Client: The target is ferrous iron transport protein A from the Terrabacteria group: MNTTLDRLSPGETATVTALDVEGPQRRRLMDLGILPGTRIRADRSSPLGDPTAYLVRGSLLVLRRNHAGRIHVDRHQG

The starting antibody Fv, numbered sequentially along each chain, is: VH: EVQLVESGGGLVQPGGSLRLSCAASGFTLDSYIMVWVRQAPGKGLEWVAFIEHVFGDTYYADTMKGRFTISRDNSKNTLYLQMNSLRAEDTAVYYCTRVDSRKGISDVWGQGTLVTVSS VL: DIQMTQSPSSLSASVGDRVTITCSASSSIDYVYWYQQKPGKSPKPWIYRTSNLESGVPSRFSGSGSGTDFTLTISSLQPEDFATYYCQHGVIVNGTFGQGTKVEIK

Predicted complex (target, then binder):
């Protein structure tokens, strides 16, 4: 159920529960709409690996695994 | 008006180095994914490197890895490509481009700058 | 990485003809992106997320497809459509371009 964004497989959707990111990067994520309650999908066109592309509120976001691992999500059973 | 202008191309010997610049106007570089794409004479488009805007992480095509470095200077609103250990096959027009975050397409392109690697 | 293969590599057609360019991915992808490039000019964004026309793109252009097979279609070829068209898979992370399809008008 609760996990981190880096654990999503391509095509999976989850809801953000917390951001374990500080300072200006936290602000940038929040400006992009990445907030508790926001749905995020791992993009199917990205190969499993590093980095991964994510879709949030119709926008593309590219994150390395270590950064995605700091975004907590509630995984939706697909 | 949104614009990208590349500069710094020229003739260089194999093994040499060159630094390309891409000046952005009408938008701030650190709000967008920025990409270098190249095109060898008479050939197709090839992505080279990109820098993402949240964490500043950089990514490279396998053929450029270890030789090229993408960077940006936000105070000058300028993107750079440092090219080292240049080879004849690096001869190309180099474009910088901006990715529209919502569409995922490269929506703004510069005019390109020619790099020629020849003895 | 995912390879993108365009077909044909070039074509010649008459004004008014229906033209179809194909783009095949080596594995299933969600979207393709298309760019138009005229000789001596930088590429222009043309179609995003498979089927959505960029602003200013004439309605005679359309895009479709899913899985591994995608197409760009020009319903009635015009002289200004002479260009090379490139497809690109997915997101920019592994944004491999197709080899291009050169469209010539006879």
């Amino acid at each position: 159920m609760n996990t981190t964004l880096d654990r999503l497989s391509p095509g999976e959707t989850a809801t953000v529960t917390a951001l374990d990111v500080e300072g200006p990067q936290r602000r940038r994520l929040m400006d992009l709409g990445i907030l508790p309650g926001t749905r995020i999908r791992a993009d199917r066109s990205s190969p499993l690996g590093d980095p991964t592309a994510y879709l949030v509120r119709g926008s593309l976001l590219v994150l390395r695994r270590n950064h995605a691992g700091r975004i907590h999500v509630d995984r939706h059973q697909g | 008006e949104v614009q990208l202008v590349e500069s710094g191309g020229g003739l260089v010997q194999p093994g040499g180095s060159l630094r390309l610049s891409c000046a952005a106007s009408g938008f701030t570089l650190d709000s967008y994914i920025m990409v270098w794409v190249r095109q060898a004479p008479g050939k197709g488009l090839e992505w080279v490197a990109f820098i993402e805007h949240v964490f500043g992480d950089t990514y490279y095509a396998d053929t450029m890895k270890g030789r090229f470095t993408i960077s940006r200077d936000n105070s000058k609103n300028t993107l750079y490509l440092q090219m080292n250990s240049l080879r004849a096959e690096d001869t190309a027009v180099y474009y910088c481009t901006r990715v529209d975050s919502r569409k995922g397409i490269s929506d703004v392109w510069g005019q390109g700058t020619l790099v020629t690697v020849s003895s | 990485d995912i390879q993108m293969t365009q077909s044909p590599s070039s074509l010649s057609a008459s004004v008014g003809d229906r033209v179809t360019i194909t783009c095949s991915a080596s594995s299933s992808i969600d979207y393709v992106y298309w760019y138009q490039q005229k000789p001596g000019k930088s590429p222009k964004p043309w179609i995003y997320r498979t089927s959505n026309l960029e602003s200013g793109v004439p309605s005679r252009f359309s895009g479709s497809g899913s899985g591994t097979d995608f197409t760009l279609t020009i319903s009635s070829l015009q002289p200004e459509d002479f260009a090379t068209y490139y497809c690109q898979h997915g997101v920019i992370v592994n944004g491999t371009f197709g080899q291009g399809t050169k469209v010539e008008i006879k």

Consultant: Every structure and outcome here is a computed prediction, and none is a measurement.

Client: The first variant is VH E52F/F55A with VL Y31L. VH F55 nestles among the target's V21, Q25, L29, L63 and H67, while VH E52 grazes target V62 and VL Y31 grazes target L55. Does this strengthen the predicted hold?

Consultant: No, predicted binding gets far weaker, and the starting design remains the current lead. The variant cannot be placed reliably, so its contacts are unknown. Removing the VH F55 ring from a largely hydrophobic pocket is a plausible cause, though the other substitutions may contribute.

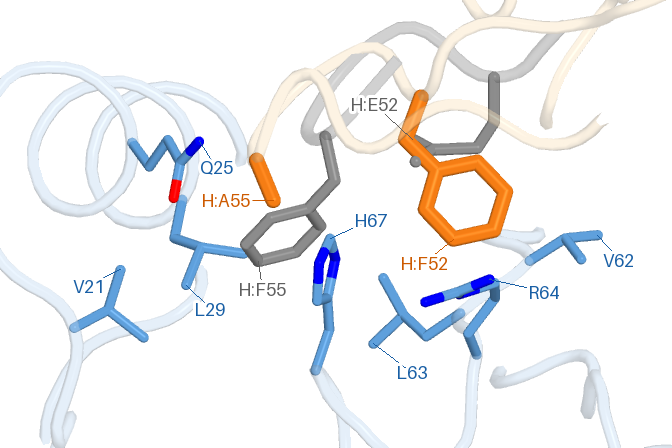
VH F55A and E52F near target V21, L29, V62 and L63, with old side chains gray, new ones orange and target residues blue. The close-ups each come from a single predicted structure, whose polar contacts are dashed; a bond that most other predictions lack is treated as absent in the text.

Client: Say we engineer in VH H53E/Y59V with VL Y31M. VH H53 skims target R28 and L32, VH Y59 lies against target P51, V62 and R64, and VL Y31 grazes target L55. Gain, loss, or no real change?

Consultant: A predicted gain, and all three substitutions are carried into the current lead. VH E53 makes a backbone hydrogen bond to target R28, VH V59 keeps only target P51, and VL M31 brushes target R41. VH T58 also gains a backbone hydrogen bond to target R64. The smaller valine may let CDR-H2 settle closer, but no substitution can be credited alone.

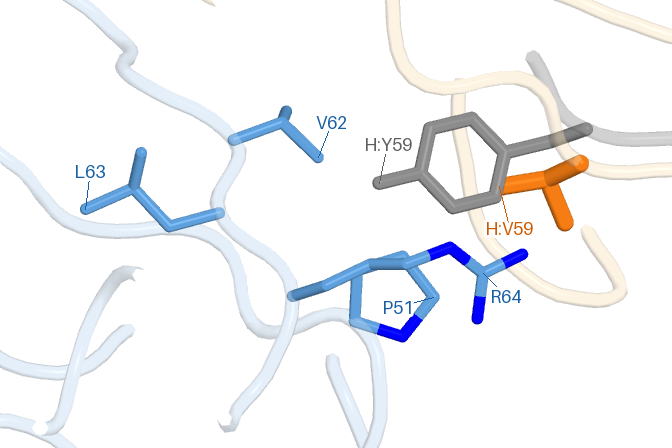
VH Y59V beside target P51, V62 and R64.

Client: VL N94, in CDR-L3, only just reaches target L48. What consequence does VL N94V have?

Consultant: Essentially none for predicted binding, so it is not kept. Valine rests on target P47, a reasonable nonpolar pairing that apparently adds little.

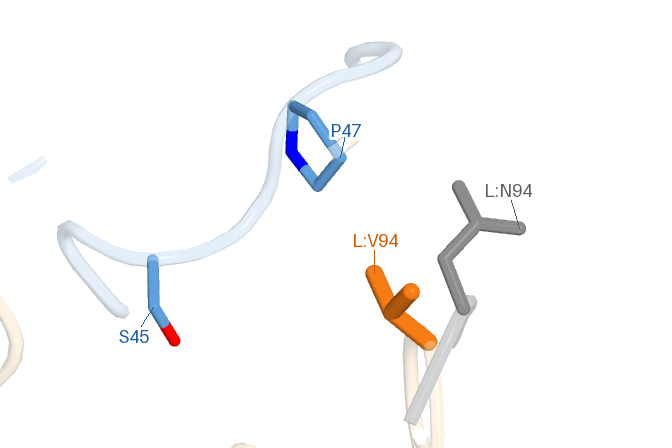
VL N94V near target S45 and P47, with the old binder laid onto the new pose.

Client: VL D30, in CDR-L1, forms salt bridges with target R41 and R44 but sits near the like charge of target D43. Does VL D30Y strengthen the hold?

Consultant: No, modelled binding gets weaker. Tyrosine lies against target G11, R41 and D43 and hydrogen-bonds to that glycine's backbone. These contacts seem not to repay the lost charge pairing.

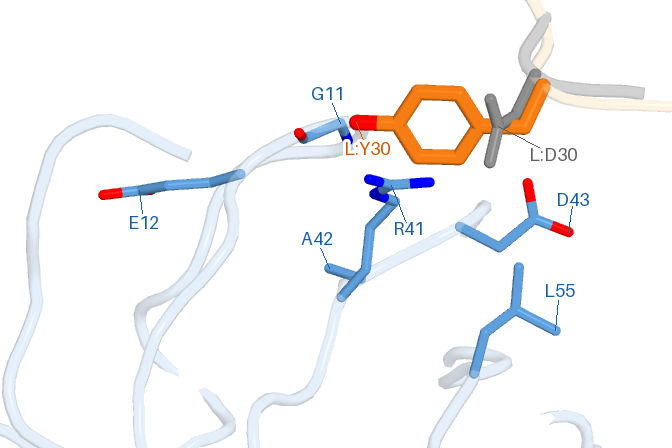
VL D30Y near target G11, R41 and D43, with the old binder laid onto the new pose.

Client: Say we introduce VH F50Y/F55D/D57T. VH F50 touches target V62, VH F55 fills its pocket, and VH D57 leans on target R64 and hydrogen-bonds to target H67. Gain, loss, or no real change?

Consultant: A large predicted loss, with no dependable binding arrangement. Burying a charged aspartate among leucines and valine should be costly, although its share of the damage cannot be separated.

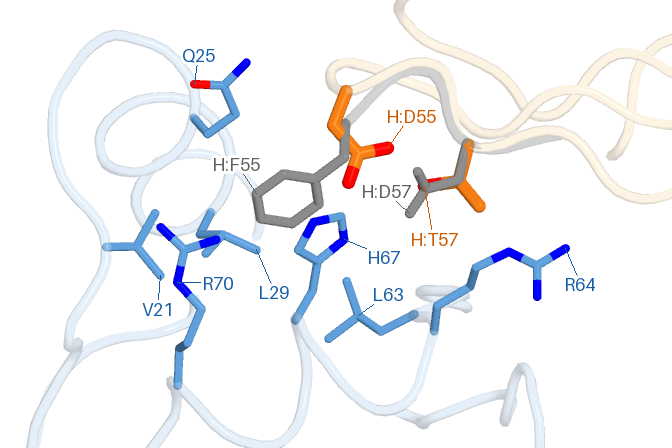
VH F55D and D57T near target L29, L63, R64 and H67, with the variant laid onto the earlier design's pose.

Client: VH E53 has its backbone hydrogen bond to target R28. What does VH E53Y do to binding?

Consultant: Computed binding is about unchanged, and the current lead stays. Tyrosine settles against target L32, while VL D30 loses its salt bridge to target R41. The changes may offset each other, and glutamate does not appear essential here.

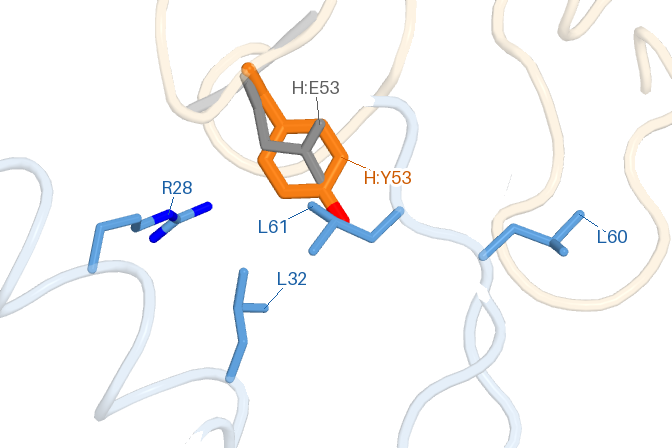
VH E53Y beside target R28, L32, L60 and L61.

Client: VH E53H/V59Y with VL D30N restores two starting residues and removes another charge. At present VH E53 bonds to target R28, VH V59 touches target P51, and VL D30 pairs with target R41 and R44. Does this tighten binding?

Consultant: No, it is predicted to weaken. VH H53 makes only glancing contacts, VH Y59 meets target P51 and R64, and VL N30 merely brushes target D43 and R44. The lost VL salt bridges fit the VL D30Y result, but the reversions could also matter.

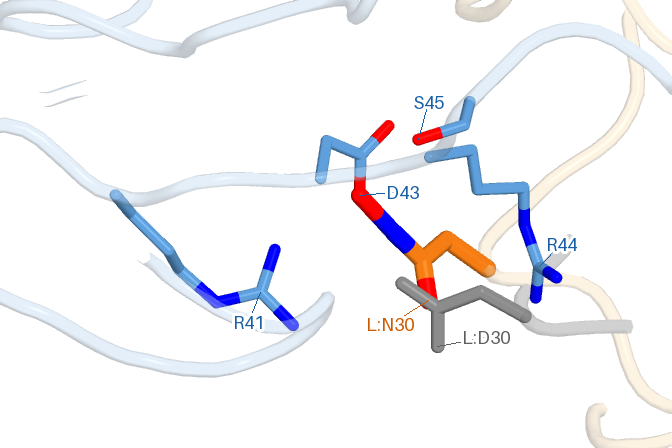
VL D30N beside target R41, D43 and R44.

Client: VH V54 sits against target Q25, R28 and L29 on a helix, with a backbone hydrogen bond to that arginine. Say we make VH V54L. Gain, loss, or no real change?

Consultant: A modelled loss. Leucine contacts target R28, L29 and L61, and its backbone bond moves to target Q25. Neighbouring VH F55 loses target V21 and L29, suggesting that the extra bulk partly unseats the ring.

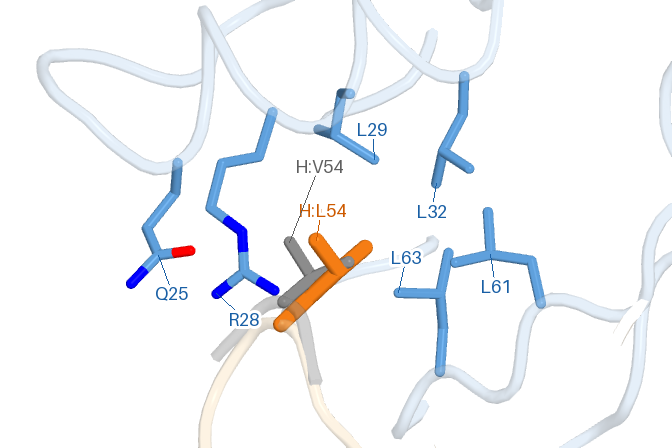
VH V54L among target Q25, R28, L29 and L61.

Client: VH T58 hydrogen-bonds through its backbone to target R64. What follows from VH T58Q?

Consultant: No real change in expected binding, so threonine stays. Glutamine keeps the same bond, presumably because a main-chain interaction depends little on the side chain.

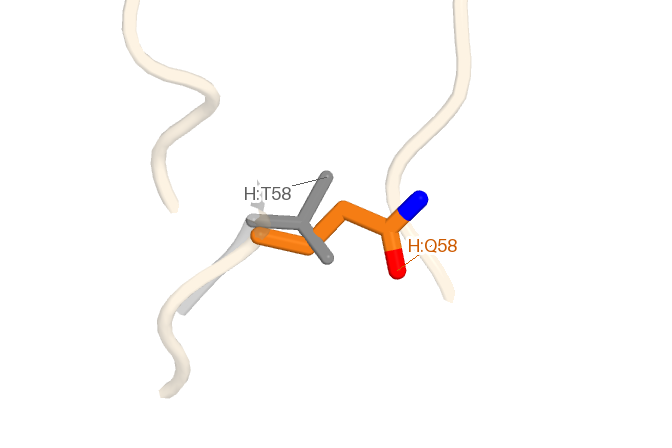
VH T58Q, with no target residue close enough to be drawn.

Client: VH I33, in CDR-H1, rests on target V62. Does VH I33M strengthen the hold?

Consultant: Yes, it strengthens predicted binding and joins the current lead. Methionine still contacts target V62. Elsewhere, VH R102 gains a hydrogen bond to the target R57 backbone and contact with target G58, and VL V93 meets target S46, while VL D30 gives up its bridge to target R41. A flexible, unbranched side chain may help the surrounding loops fit.

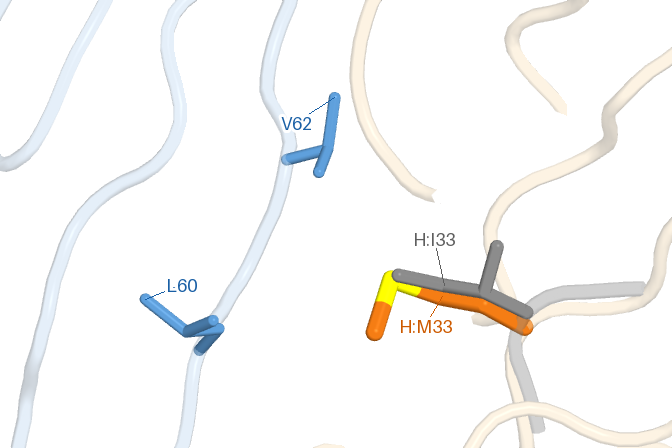
VH I33M beside target L60 and V62.

Client: Say we build in VH F50W/F55Y/S101N. VH F50 touches target V62, VH F55 occupies its pocket, and VH S101 pairs backbone to backbone with target L60. Gain, loss, or no real change?

Consultant: A large computed loss. VH W50 contacts target P51 and V62, while VH M33 loses that valine. VH Y55 keeps target Q25, L63 and H67 but not V21 or L29, and VH N101 preserves the backbone bond. The enlarged rings may fit these nonpolar sites poorly, though neither is tested alone.

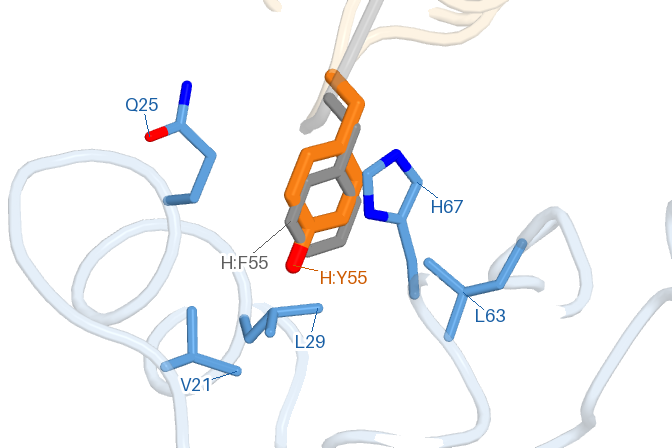
VH F55Y among target V21, Q25, L29, L63 and H67.

Client: Next is VH D57N with VL Y33D/I92T. VH D57 hydrogen-bonds to target H67 and the target R64 backbone, VL Y33 has no lasting contact, and VL I92 covers target L60 and V62. What is the consequence?

Consultant: Predicted binding becomes far weaker. VH N57 keeps the histidine bond but loses the backbone one, VL D33 stays out of steady contact, and VL T92 only skims target A53. Uncovering the target's hydrophobic strand is one likely contributor.

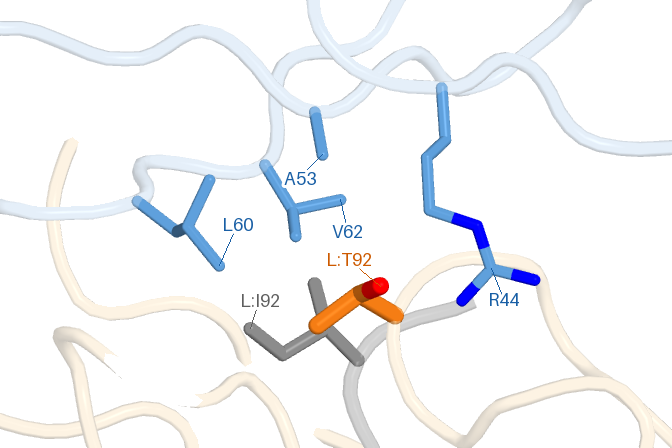
VL I92T near target A53, L60 and V62.

Client: VH D30 makes a backbone hydrogen bond to target R28, VH S31 grazes the same arginine, and VH F55 is in its pocket. Does VH D30N/S31Q/F55S improve the grip?

Consultant: No, modelled binding gets far weaker, and no trustworthy placement emerges. A small polar serine probably cannot replace the ring, consistent with the other variants lacking VH F55, though all carry additional substitutions.

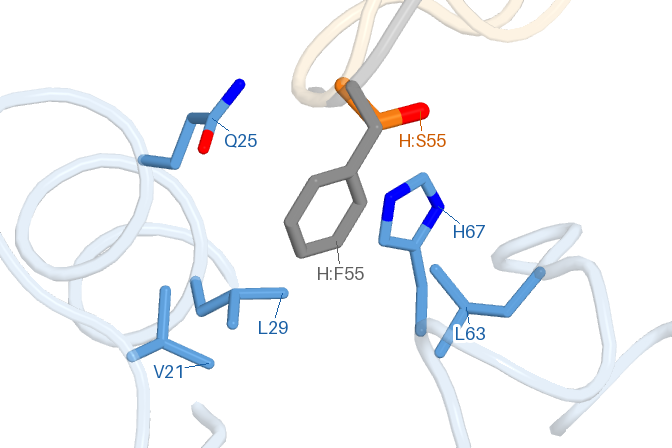
VH F55S near target V21, L29 and L63, with the variant laid onto the earlier design's pose.

Client: Say we combine VH Y32G with VL D30S/N94F. VH Y32 has no persistent contact, VL D30 pairs with target R44, and VL N94 now rests on target P47. Gain, loss, or no real change?

Consultant: A predicted loss. VL F94 spreads over target S45, S46 and P51, and VL S30 hydrogen-bonds to target D43, but the salt bridge is gone and VH R102 releases target R57 and G58. Those losses may outweigh the additions. VH G32, also out of steady contact, could loosen its loop.

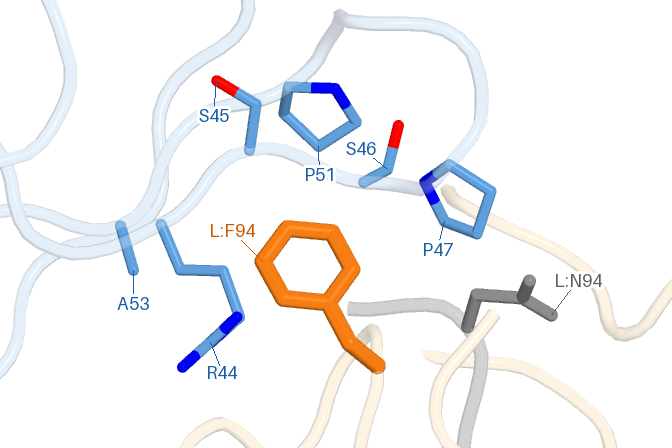
VL N94F beside target S45, S46, P47 and P51.

Client: VH E53 now only brushes target R28, L32 and L61, VH S101 bonds to the target L60 backbone, and VL R49 has no stable contact. What consequence does VH E53W/S101Y with VL R49V have?

Consultant: Expected binding becomes far weaker. VH W53 lies on target R28 and L32, VH Y101 keeps its bond and adds target L32 and S59, and VL V49 remains unengaged. However, VH F55 loses target L29, and VH R102 loses target R57 and G58. The bulky rings may displace more useful contacts.

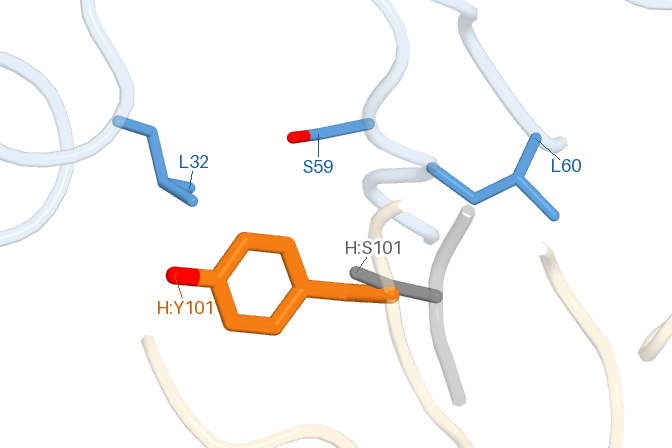
VH S101Y beside target L32, S59 and L60.

Client: VH F50 contacts target V62, VL D30 bridges to target R44, and VL Y33 has no regular partner on the target. Does VH F50I with VL D30G/Y33F strengthen binding?

Consultant: No, computed binding gets far weaker. The binder shifts, and none of the new residues holds a steady contact. Losing both aromatic packing and the salt bridge plausibly explains this.

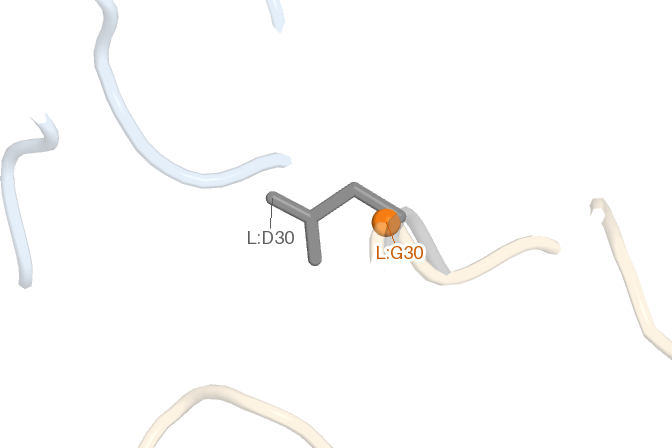
VL D30G, with the old binder laid onto the new pose and no target residue close enough to be drawn.

Client: VH E52 now lies against target V62. Say we shorten it with VH E52D. Gain, loss, or no real change?

Consultant: A predicted loss. Aspartate scarcely reaches target V62, and although VH M33 picks up target L60, VH R102 loses target R57 and G58. Since the charge is the same, side-chain length probably matters.

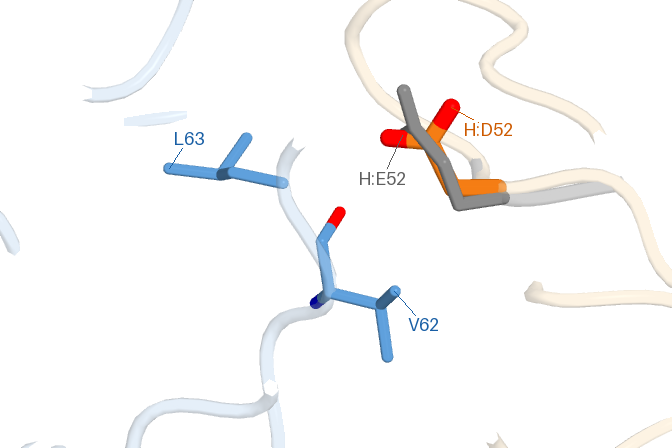
VH E52D beside target V62 and L63.

Client: Which design comes out best overall?

Consultant: The one carrying VH I33M/H53E/Y59V and VL Y31M, predicted to bind far better than the start, with a confidently modelled interface: VH: EVQLVESGGGLVQPGGSLRLSCAASGFTLDSYMMVWVRQAPGKGLEWVAFIEEVFGDTVYADTMKGRFTISRDNSKNTLYLQMNSLRAEDTAVYYCTRVDSRKGISDVWGQGTLVTVSS VL: DIQMTQSPSSLSASVGDRVTITCSASSSIDMVYWYQQKPGKSPKPWIYRTSNLESGVPSRFSGSGSGTDFTLTISSLQPEDFATYYCQHGVIVNGTFGQGTKVEIK

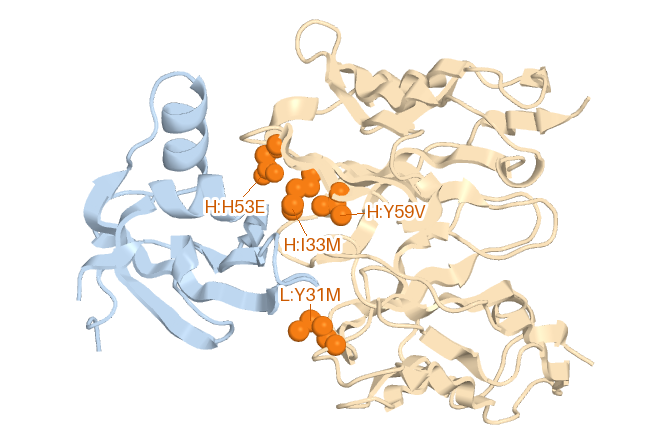
The whole final complex, with the target pale blue, the binder pale orange and side chains that differ from the start as orange spheres.

Client: What does this target want from a binder?

Consultant: The predictions favor snug hydrophobic packing. VH F55 fills the pocket around target V21, L29 and L63, with a compact VH V54 beside it. VH M33, F50 and E52, together with VL I92, cover the target strand around V62, where flexible methionine beats isoleucine and glutamate beats the shorter aspartate.

Around that core, they favor an acidic VL D30 facing target R44, VH D57 bonding to target R64 and H67, and VH R102 reaching the target R57 backbone. VH T58 and S101 contribute through their main chains. VH positions 53 and 58 and VL position 94 each tolerate a lone substitution without benefit.

They disfavor extra bulk at VH position 54 and removal of the VL D30 charge. Variants replacing VH F55, F50 or S101, or VL I92, fare especially badly, although that evidence comes only from combined substitutions.